Today's target is a HIT domain-containing protein, shown here as a sequence that may be only one domain of it.
Target sequence: MTEKKEIPWTDILIDTRNYTVYKDGFPVTEGHVLFVPKNDDWKNLTECFEAAYKWGYDWLKRGYCDAFNIGQNVGEAAGQTVMYPHIHLIPRRNGDMSDPRGGVRHVIPEKGNYKRDKKKEEEDKQWAEMTAHQERFDF
The binder is a 93-residue minibinder, and this is where it starts.
Starting binder sequence: SRLLRSIKSLKKRAGDNPEFASVLDEFEELIEELESEGDSLSDEDEDDLIEIISALQFILIAGSSSNVKAASIEDFQERLDEFVERREKRRAQ

A model of the two together, with the target as the first chain:
């Protein structure tokens, strides 16, 4: 009857009255899950975010992970491929990325680690100043 | 039911691990009993139980070590005991 009720996820991890949780098929980290609202309704989508947040902090409190990211891709330009709403909860562990700064900014990879760009820019400036001002003693 | 579906998924993922099997069988029996009673589970009770299940599901899907799995079973049992105790206090009034 309605095609917008068909979803590709079938391996239910947790079933609730408002949302269903599935293991992500291509997990970013071990423990990566999806919260999928039972219908395409603002209230159920809001509850997915609340649940993801609550579970993420519960996992932190219990030491199951060191950090987490929560996100949703809305629209093809943001990388959405399954058009039914779903919320990602991605647990993070110290060392899972060599320099994790930027977090969700890495949705555009060249813009992710803003500290690296600033550091390189500062290094270039210092190098130029050093070659021009060798005799200064303020360092 | 939704809870039983979640527990069956958890049991399938736990496999034949003997520590999990005994605890999860007891949990499933408790939920079956509670759901057969006319007034046993509020929305808040269901939310509490889902939260307990989710923590153990995470440990299983994350590929956790034996020490982490053992700690998570202890945590699960503690949470379940707290839930049962809260329910028993209500019935003792």
């Amino acid at each position: 009857m309605t095609e917008k009720k068909e979803i590709p996820w079938t391996d239910i991890l947790i079933d609730t009255r408002n949302y269903t949780v599935y293991k992500d098929g291509f997990p970013v980290t071990e423990g990566h899950v999806l919260f999928v609202p039972k219908n395409d309704d603002w209230k159920n989508l809001t509850e997915c975010f609340e649940a993801a947040y609550k579970w993420g902090y519960d996992w932190l409190k219990r030491g199951y992970c060191d950090a987490f990211n929560i996100g949703q891709n809305v629209g093809e330009a943001a990388g959405q491929t399954v058009m039914y709403p779903h919320i990602h909860l991605i647990p993070r562990r110290n060392g899972d990325m060599s320099d994790p700064r930027g977090g969700v900014r890495h949705v555009i990879p060249e813009k992710g680690n803003y500290k690296r760009d600033k550091k390189k820019e500062e290094e270039d400036k210092q190098w130029a100043e050093m070659t021009a001002h060798q005799e200064r003693f303020d360092f | 039911s939704r809870l039983l579906r979640s527990i069956k998924s958890l049991k399938k993922r736990a496999g034949d691990n003997p520590e999990f099997a005994s605890v999860l069988d007891e949990f499933e029996e408790l939920i079956e009993e509670l759901e057969s009673e006319g007034d046993s589970l509020s929305d808040e009770d269901e939310d509490d139980l889902i939260e307990i299940i989710s923590a153990l599901q995470f440990i299983l899907i994350a590929g956790s070590s034996s020490n982490v799995k053992a700690a998570s079973i202890e945590d699960f049992q503690e949470r379940l005991d707290e839930f049962v105790e809260r329910r028993e206090k209500r019935r003792a009034q």

Everything I show, structures and changes in binding alike, is a model's prediction; none of it has been observed in an experiment.

The site on the target has two characters. One part is greasy and aromatic: Leu13, Ile14, Trp55, Trp59, Tyr64 and Pro91. Around it sit charges: Asp11, Asp15 and Asp58 are acidic, while Arg17, Lys23, Lys38, Lys54 and Arg62 are basic.

The binder meets this with three helices. Helix 1 runs along the target's 11 to 17 stretch, helix 3 covers the greasy part, and helix 4 reaches Asp58, Arg62 and Tyr64. Each design makes one edit to the running best, and the edit is carried forward only if the design ranks higher. Try guessing each one before I give the outcome.

## Design 1: position 6

The edit is Ser6 to Asn, on helix 1. Ser6 rests on the target's Ile14 and hydrogen-bonds to the backbone of its Asp15.

This design ranks higher and becomes the running best. Asn6 keeps the hydrogen bond to the backbone of Asp15 and now lies against that residue too. A likely reason is size: Asn is still polar, but offers more surface than Ser.

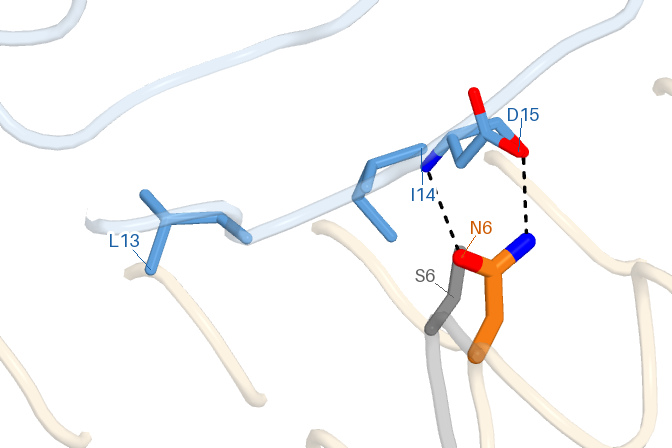
Ser6 to Asn, with the old side chain in gray, the new one in orange and the target's Leu13, Ile14 and Asp15 in blue. Here and below, any dashes link polar atoms that lie close in one sampled model; the text follows the consensus of the predictions, so the two can differ.

## Design 2: position 61

Next, Ile61 to Met, on helix 3. Ile61 nestles against the target's Leu13, Lys23 and Gly31.

The design ranks far lower, so Ile61 stays. Met61 leaves all three residues and touches Tyr64 instead, while the neighboring Phe58 loses Gly31 and Pro91. Perhaps the longer, more flexible Met fits poorly where the compact, branched Ile sat.

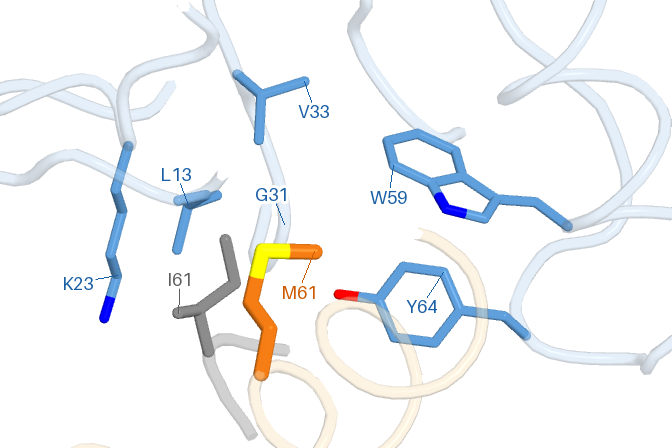
Ile61 to Met, shown with the target's Leu13, Lys23, Gly31, Val33, Trp59 and Tyr64.

## Design 3: position 58

Here Phe58 becomes Tyr, also on helix 3. Phe58 sits among the target's Gly31, Trp59, Tyr64 and Pro91.

One added hydroxyl, and the design ranks far lower; Phe58 is kept. Tyr58 gains hydrogen bonds to Asp58 and Arg62 of the target, but gives up Gly31, Tyr64 and Pro91. The new polar contacts probably don't repay the loss of that greasy setting.

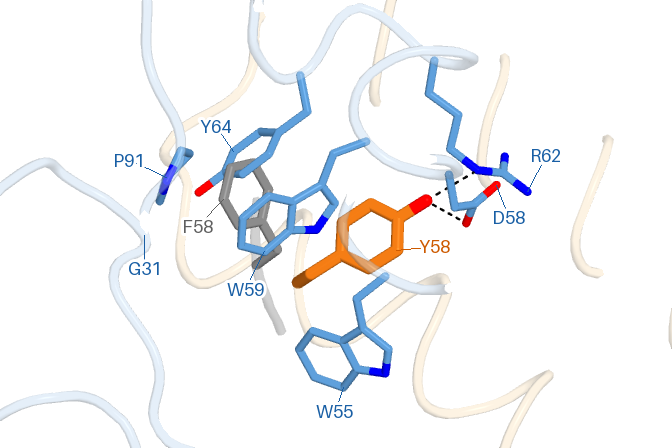
Phe58 to Tyr, shown with the target's Gly31, Trp55, Asp58, Trp59, Arg62, Tyr64 and Pro91.

## Design 4: position 51

The edit is Glu51 to Leu, on helix 3. In the running best, Glu51 has only a marginal contact with the target's Lys54, although the two carry opposite charges.

This one ranks higher, and Leu51 is carried forward. It lies against the target's Trp55 and Asp58. The simplest reading is that a greasy side chain suits the face of Trp55 better than a charged one that was doing little.

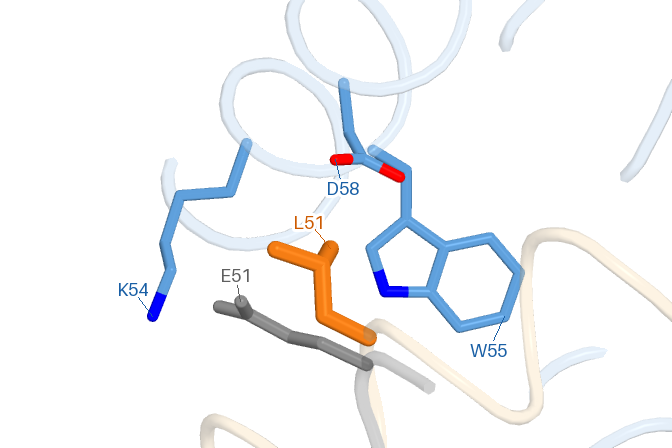
Glu51 to Leu, shown with the target's Lys54, Trp55 and Asp58.

## Design 5: position 79

Now helix 4, with Arg79 to Phe. Arg79 forms a salt bridge with the target's Asp58 and also lies along its Arg62, despite the like charge.

The design ranks lower, and Arg79 remains. Phe79 still touches Arg62, but it has no charge to offer Asp58, and the lost salt bridge is the likely cost.

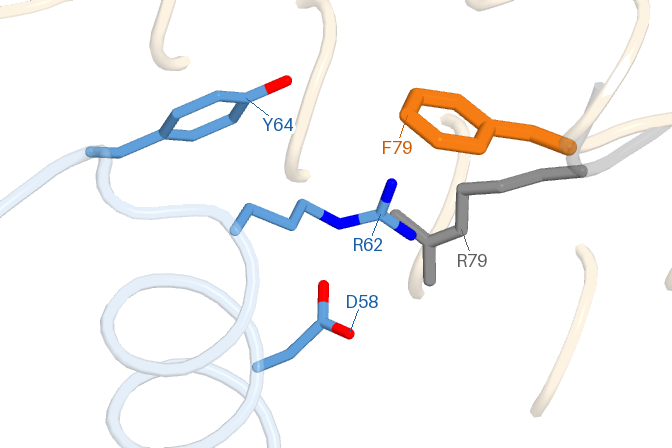
Arg79 to Phe, shown with the target's Asp58, Arg62 and Tyr64.

## Design 6: position 71

Ala71 to Pro is an edit away from the contacts: Ala71, on helix 4, has no lasting contact with the target.

Even so, the design ranks lower and is dropped. Pro71 doesn't touch the target either, but Asp75, further along the helix, loses its salt bridge with Arg62 and its hydrogen bond to Tyr64. Proline often disturbs a helix, so the effect may be indirect.

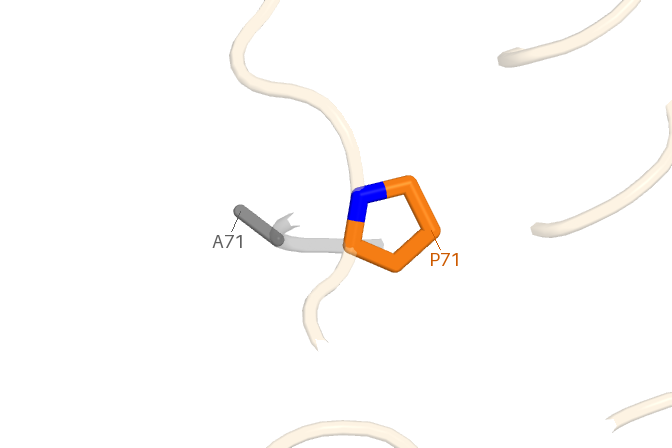
Ala71 to Pro, a position with no target residue close enough to be drawn.

## Design 7: position 13

On helix 1, Arg13 becomes Lys. Arg13 forms a salt bridge with the target's Asp11 and leans on its Leu13.

It looks like a gentle swap, yet the design ranks lower, and Arg13 stays. Lys13 keeps both contacts, so they don't explain the drop. Elsewhere, the binder's Gln57 loses its hydrogen bond to the backbone of Leu13, which may matter more.

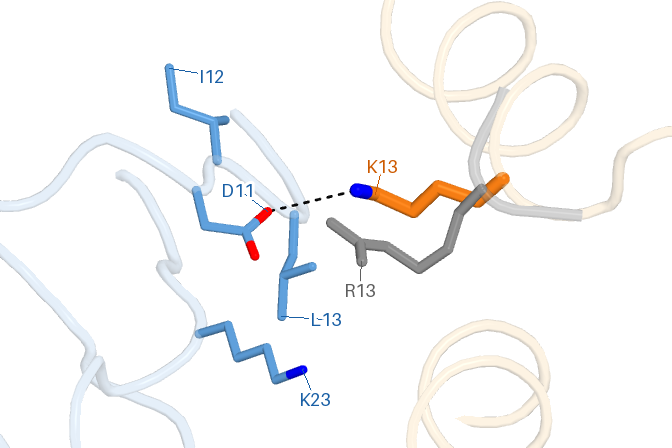
Arg13 to Lys, shown with the target's Asp11, Ile12, Leu13 and Lys23.

## Design 8: position 51 again

The edit is Leu51 to Ala, which trims the side chain that rests on the target's Trp55 and Asp58.

The design ranks lower, leaving Leu51 in place. Ala51 holds no lasting contact with the target. It is probably just too short to cover Trp55.

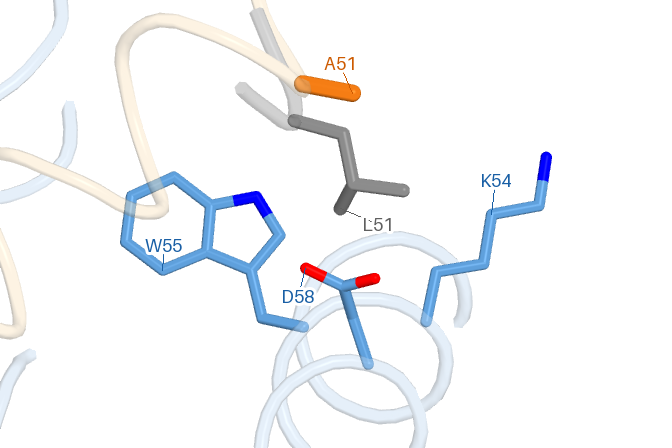
Leu51 to Ala, shown with the target's Lys54, Trp55 and Asp58.

## Design 9: position 58 again

This time Phe58 becomes Ile, so the site stays greasy but loses its ring. Recall that Phe58 touches the target's Gly31, Trp59, Tyr64 and Pro91.

Again the design ranks lower, though not by as much as with Tyr. Ile58 keeps every one of those contacts except Pro91. The flat aromatic ring likely fills this spot more fully than Ile can.

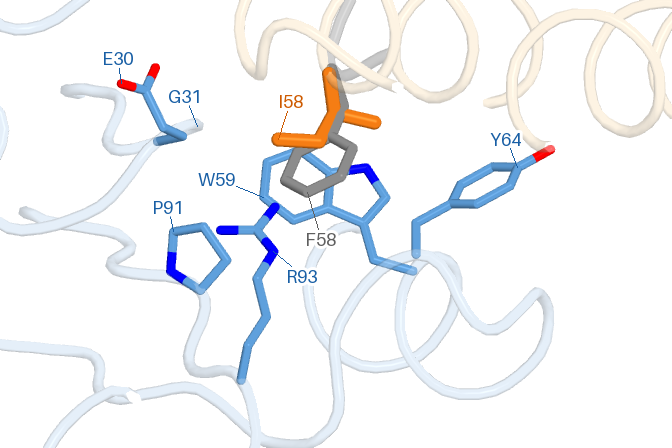
Phe58 to Ile, shown with the target's Glu30, Gly31, Trp59, Tyr64, Pro91 and Arg93.

## Design 10: position 2

Back on helix 1, Arg2 changes to Lys. Arg2 forms a salt bridge with the target's Asp15, touches Thr16 and sits near the like-charged Lys38.

The two designs rank about level, so the running best is unchanged. Lys2 retains the salt bridge, the contact with Thr16 and the nearby Lys38. A positive charge seems to be enough here, whichever residue carries it.

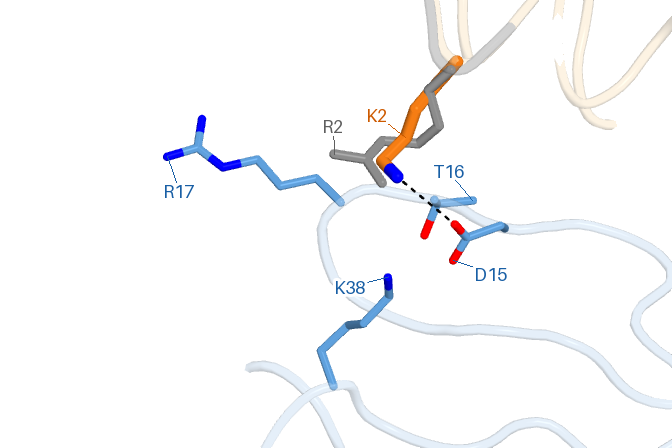
Arg2 to Lys, shown with the target's Asp15, Thr16, Arg17 and Lys38.

## Design 11: position 62

The edit is Ala62 to Thr, near the end of helix 3. Ala62 sits against the target's Glu30.

There is little to separate this design from the running best, and Ala62 stays. Thr62 makes the same contact with Glu30, so the small added bulk and hydroxyl appear to be tolerated.

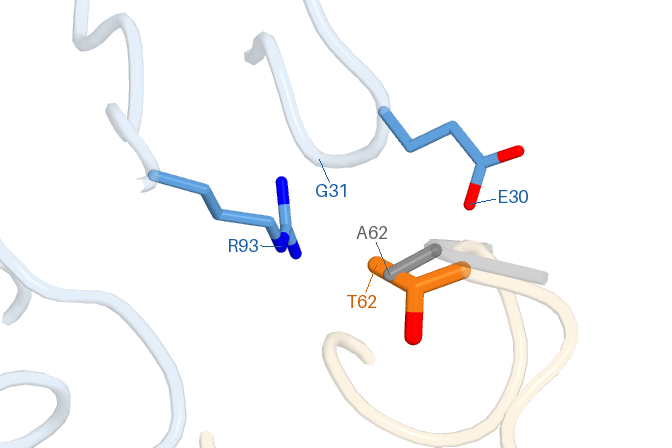
Ala62 to Thr, shown with the target's Glu30, Gly31 and Arg93.

## Design 12: position 79 again

Arg79 becomes Trp, a bigger aromatic than Phe. At stake, once more, are the salt bridge with the target's Asp58 and the contact with Arg62.

The design ranks lower and isn't kept. Trp79 lies against Arg62 but loses Asp58, as Phe79 did. Asp75 also lets go of Arg62 and Tyr64. Extra aromatic surface doesn't seem to replace the charge.

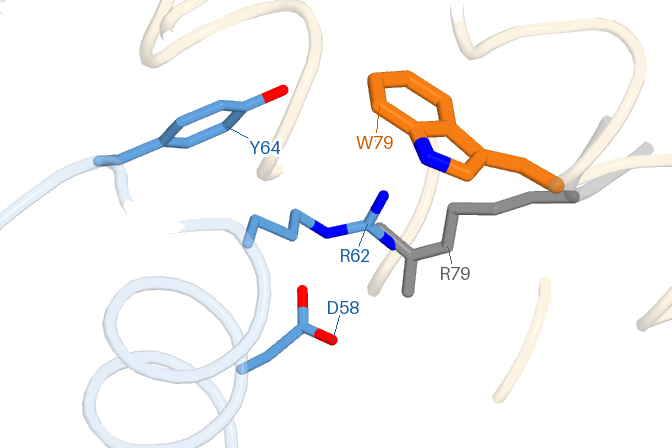
Arg79 to Trp, shown with the target's Asp58, Arg62 and Tyr64.

## Design 13: position 51, a polar option

Leu51 to Asn puts a polar side chain where Leu51 covers the target's Trp55 and Asp58.

It ranks lower, and Leu51 holds its place. Asn51 only grazes Trp55. Being both shorter and polar, it is probably a poor partner for that greasy surface.

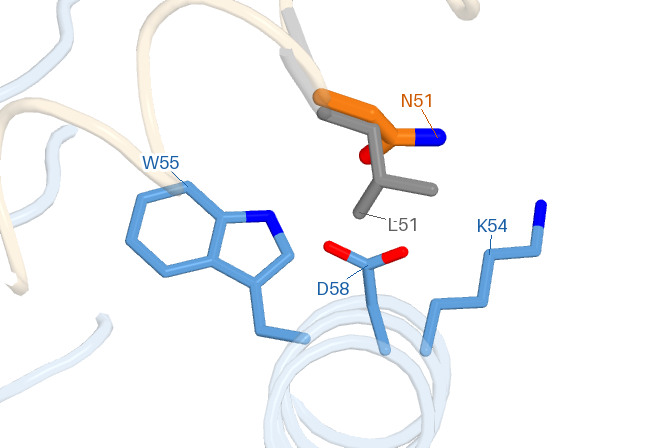
Leu51 to Asn, shown with the target's Lys54, Trp55 and Asp58.

## Design 14: position 54

Ser54 to Asp is on helix 3, where Ser54 rests on the target's Trp55.

The design ranks far lower, and Ser54 is retained. On paper Asp54 does more: it touches Trp55 and Trp59 and hydrogen-bonds to Trp59. But it also brings a negative charge close to the target's Asp58, and that repulsion is a plausible cause.

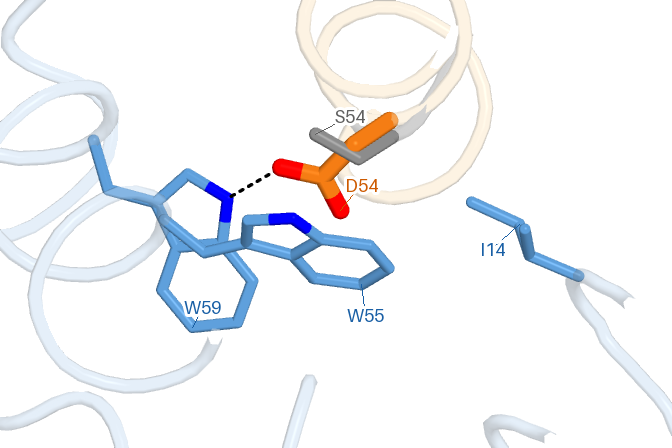
Ser54 to Asp, shown with the target's Ile14, Trp55 and Trp59.

## Design 15: position 63

Gly63 to Ala is an edit in the loop after helix 3. Gly63 makes only slight contact with the target's Glu30.

The outcome is about level, and Gly63 stays. Ala63 has the same slight contact, so one extra methyl group changes little here.

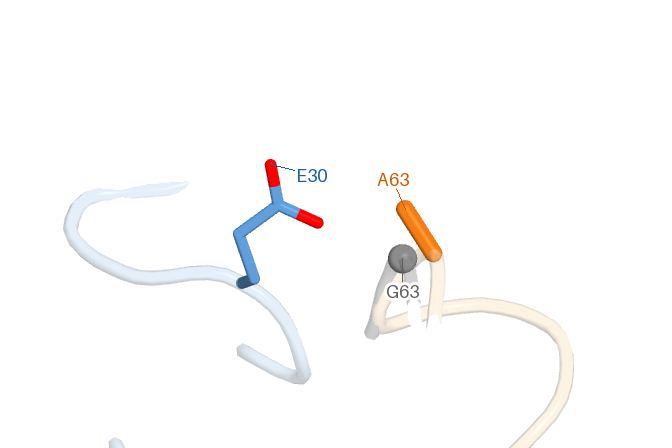
Gly63 to Ala, shown with the target's Glu30.

## Design 16: position 47

On helix 3, Asp47 changes to Ser. In the running best, Asp47 has no lasting contact with the target.

This design, too, ranks about the same, and Asp47 remains. Ser47 just reaches the target's Lys54. With so little contact before or after, a small effect is what we might expect.

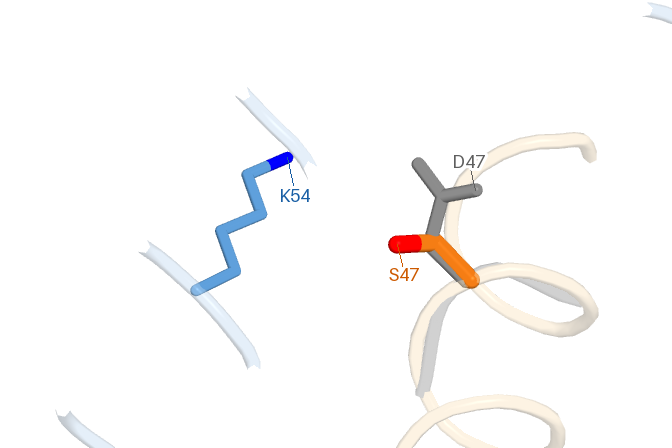
Asp47 to Ser, shown with the target's Lys54.

## Design 17: position 54, a large aromatic

Ser54 to Phe tests bulk without charge, starting again from a Ser that rests on the target's Trp55.

Despite a wealth of new contacts, the design ranks lower, and Ser54 stays. Phe54 reaches Ile14, Val21, Val33, Trp55 and Trp59 of the target. The contacts don't explain the drop; crowding by the large ring is one possibility.

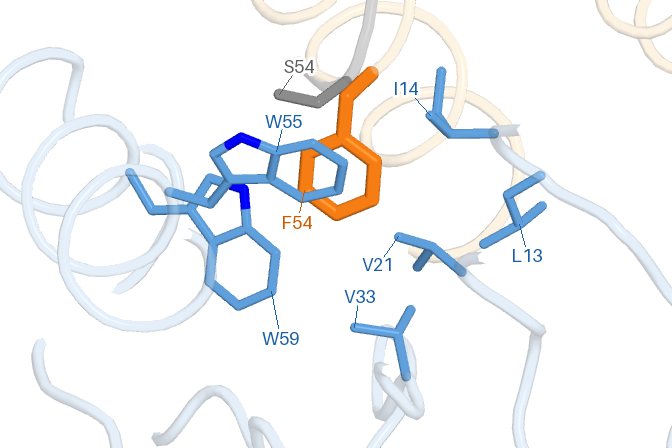
Ser54 to Phe, shown with the target's Leu13, Ile14, Val21, Val33, Trp55 and Trp59.

## Design 18: position 54, a longer acid

Ser54 to Glu brings back the negative charge on a longer side chain, in place of the Ser on Trp55.

The design ranks far lower, as with Asp, and is set aside. Glu54 touches Trp55 and hydrogen-bonds to Trp59, but it too sits near the target's Asp58. Like charges are again the likely problem.

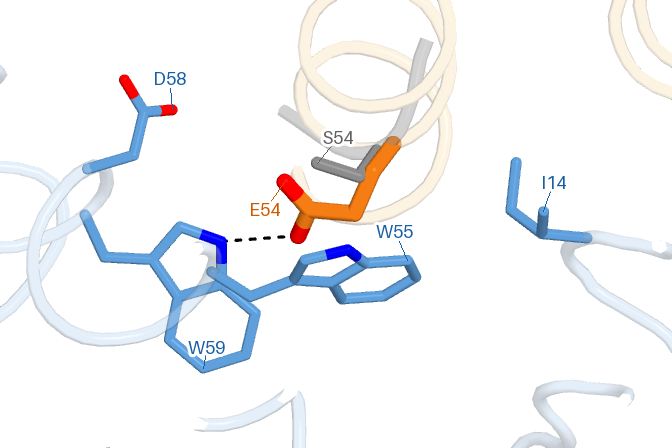
Ser54 to Glu, shown with the target's Ile14, Trp55, Asp58 and Trp59.

## Design 19: position 79, keeping the charge

Arg79 to Lys preserves the positive charge that Arg79 uses to pair with the target's Asp58, beside Arg62.

Still, the design ranks lower, and Arg79 stays. Lys79 touches Arg62 but doesn't form the salt bridge with Asp58. Charge alone seems insufficient; Arg's longer, broader head group may be what keeps the pairing.

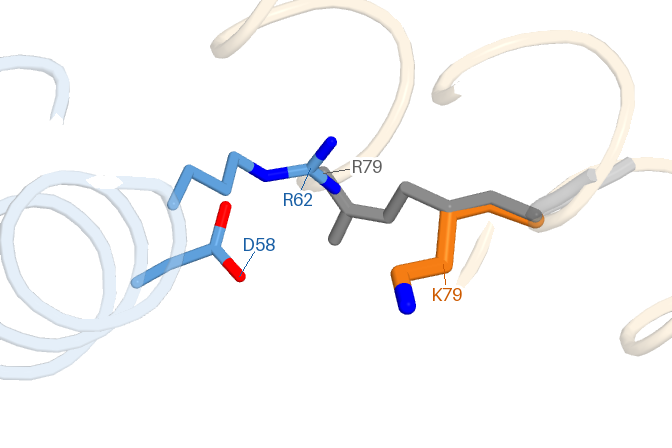
Arg79 to Lys, shown with the target's Asp58 and Arg62.

## The final binder

The overall best is the design that carries Asn6 and Leu51, and it ranks far higher than the start.
Final binder sequence: SRLLRNIKSLKKRAGDNPEFASVLDEFEELIEELESEGDSLSDEDEDDLILIISALQFILIAGSSSNVKAASIEDFQERLDEFVERREKRRAQ

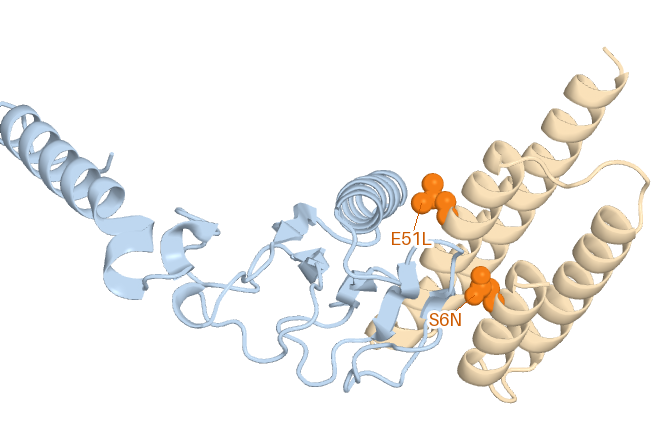
The whole complex, with the target in pale blue, the binder in pale orange and the two changed side chains, Asn6 and Leu51, as orange spheres.

## What this target wants

The predictions favor a greasy center on helix 3. Position 51 wants Leu against the target's Trp55; Glu, Ala and Asn all rank lower there. Position 58 wants Phe, since Tyr loses much of the pocket and Ile lacks the ring. Position 61 favors Ile over Met, the only alternative tried.

Between them, position 54 wants something small and uncharged. Ser outranks Phe, and acids fare worst, probably because Asp58 is near.

Around that center, polar and charged partners matter. Position 79 wants Arg to pair with Asp58, and Phe, Trp and Lys all fall short. Position 13 prefers Arg to Lys, for reasons the contacts leave open. Position 6 favors Asn over Ser, beside Asp15.

Positions 2, 47, 62 and 63 tolerate the single swaps tried. Ile50, Ile53, Gln57, Ile59 and Asp75 also touch the target, but no edit tests them directly.

As for what to avoid, the predictions warn against new negative charge near Asp58, polar groups in the greasy center, and proline at position 71 in helix 4. They also warn against counting contacts alone: Phe54 gains many and still ranks lower.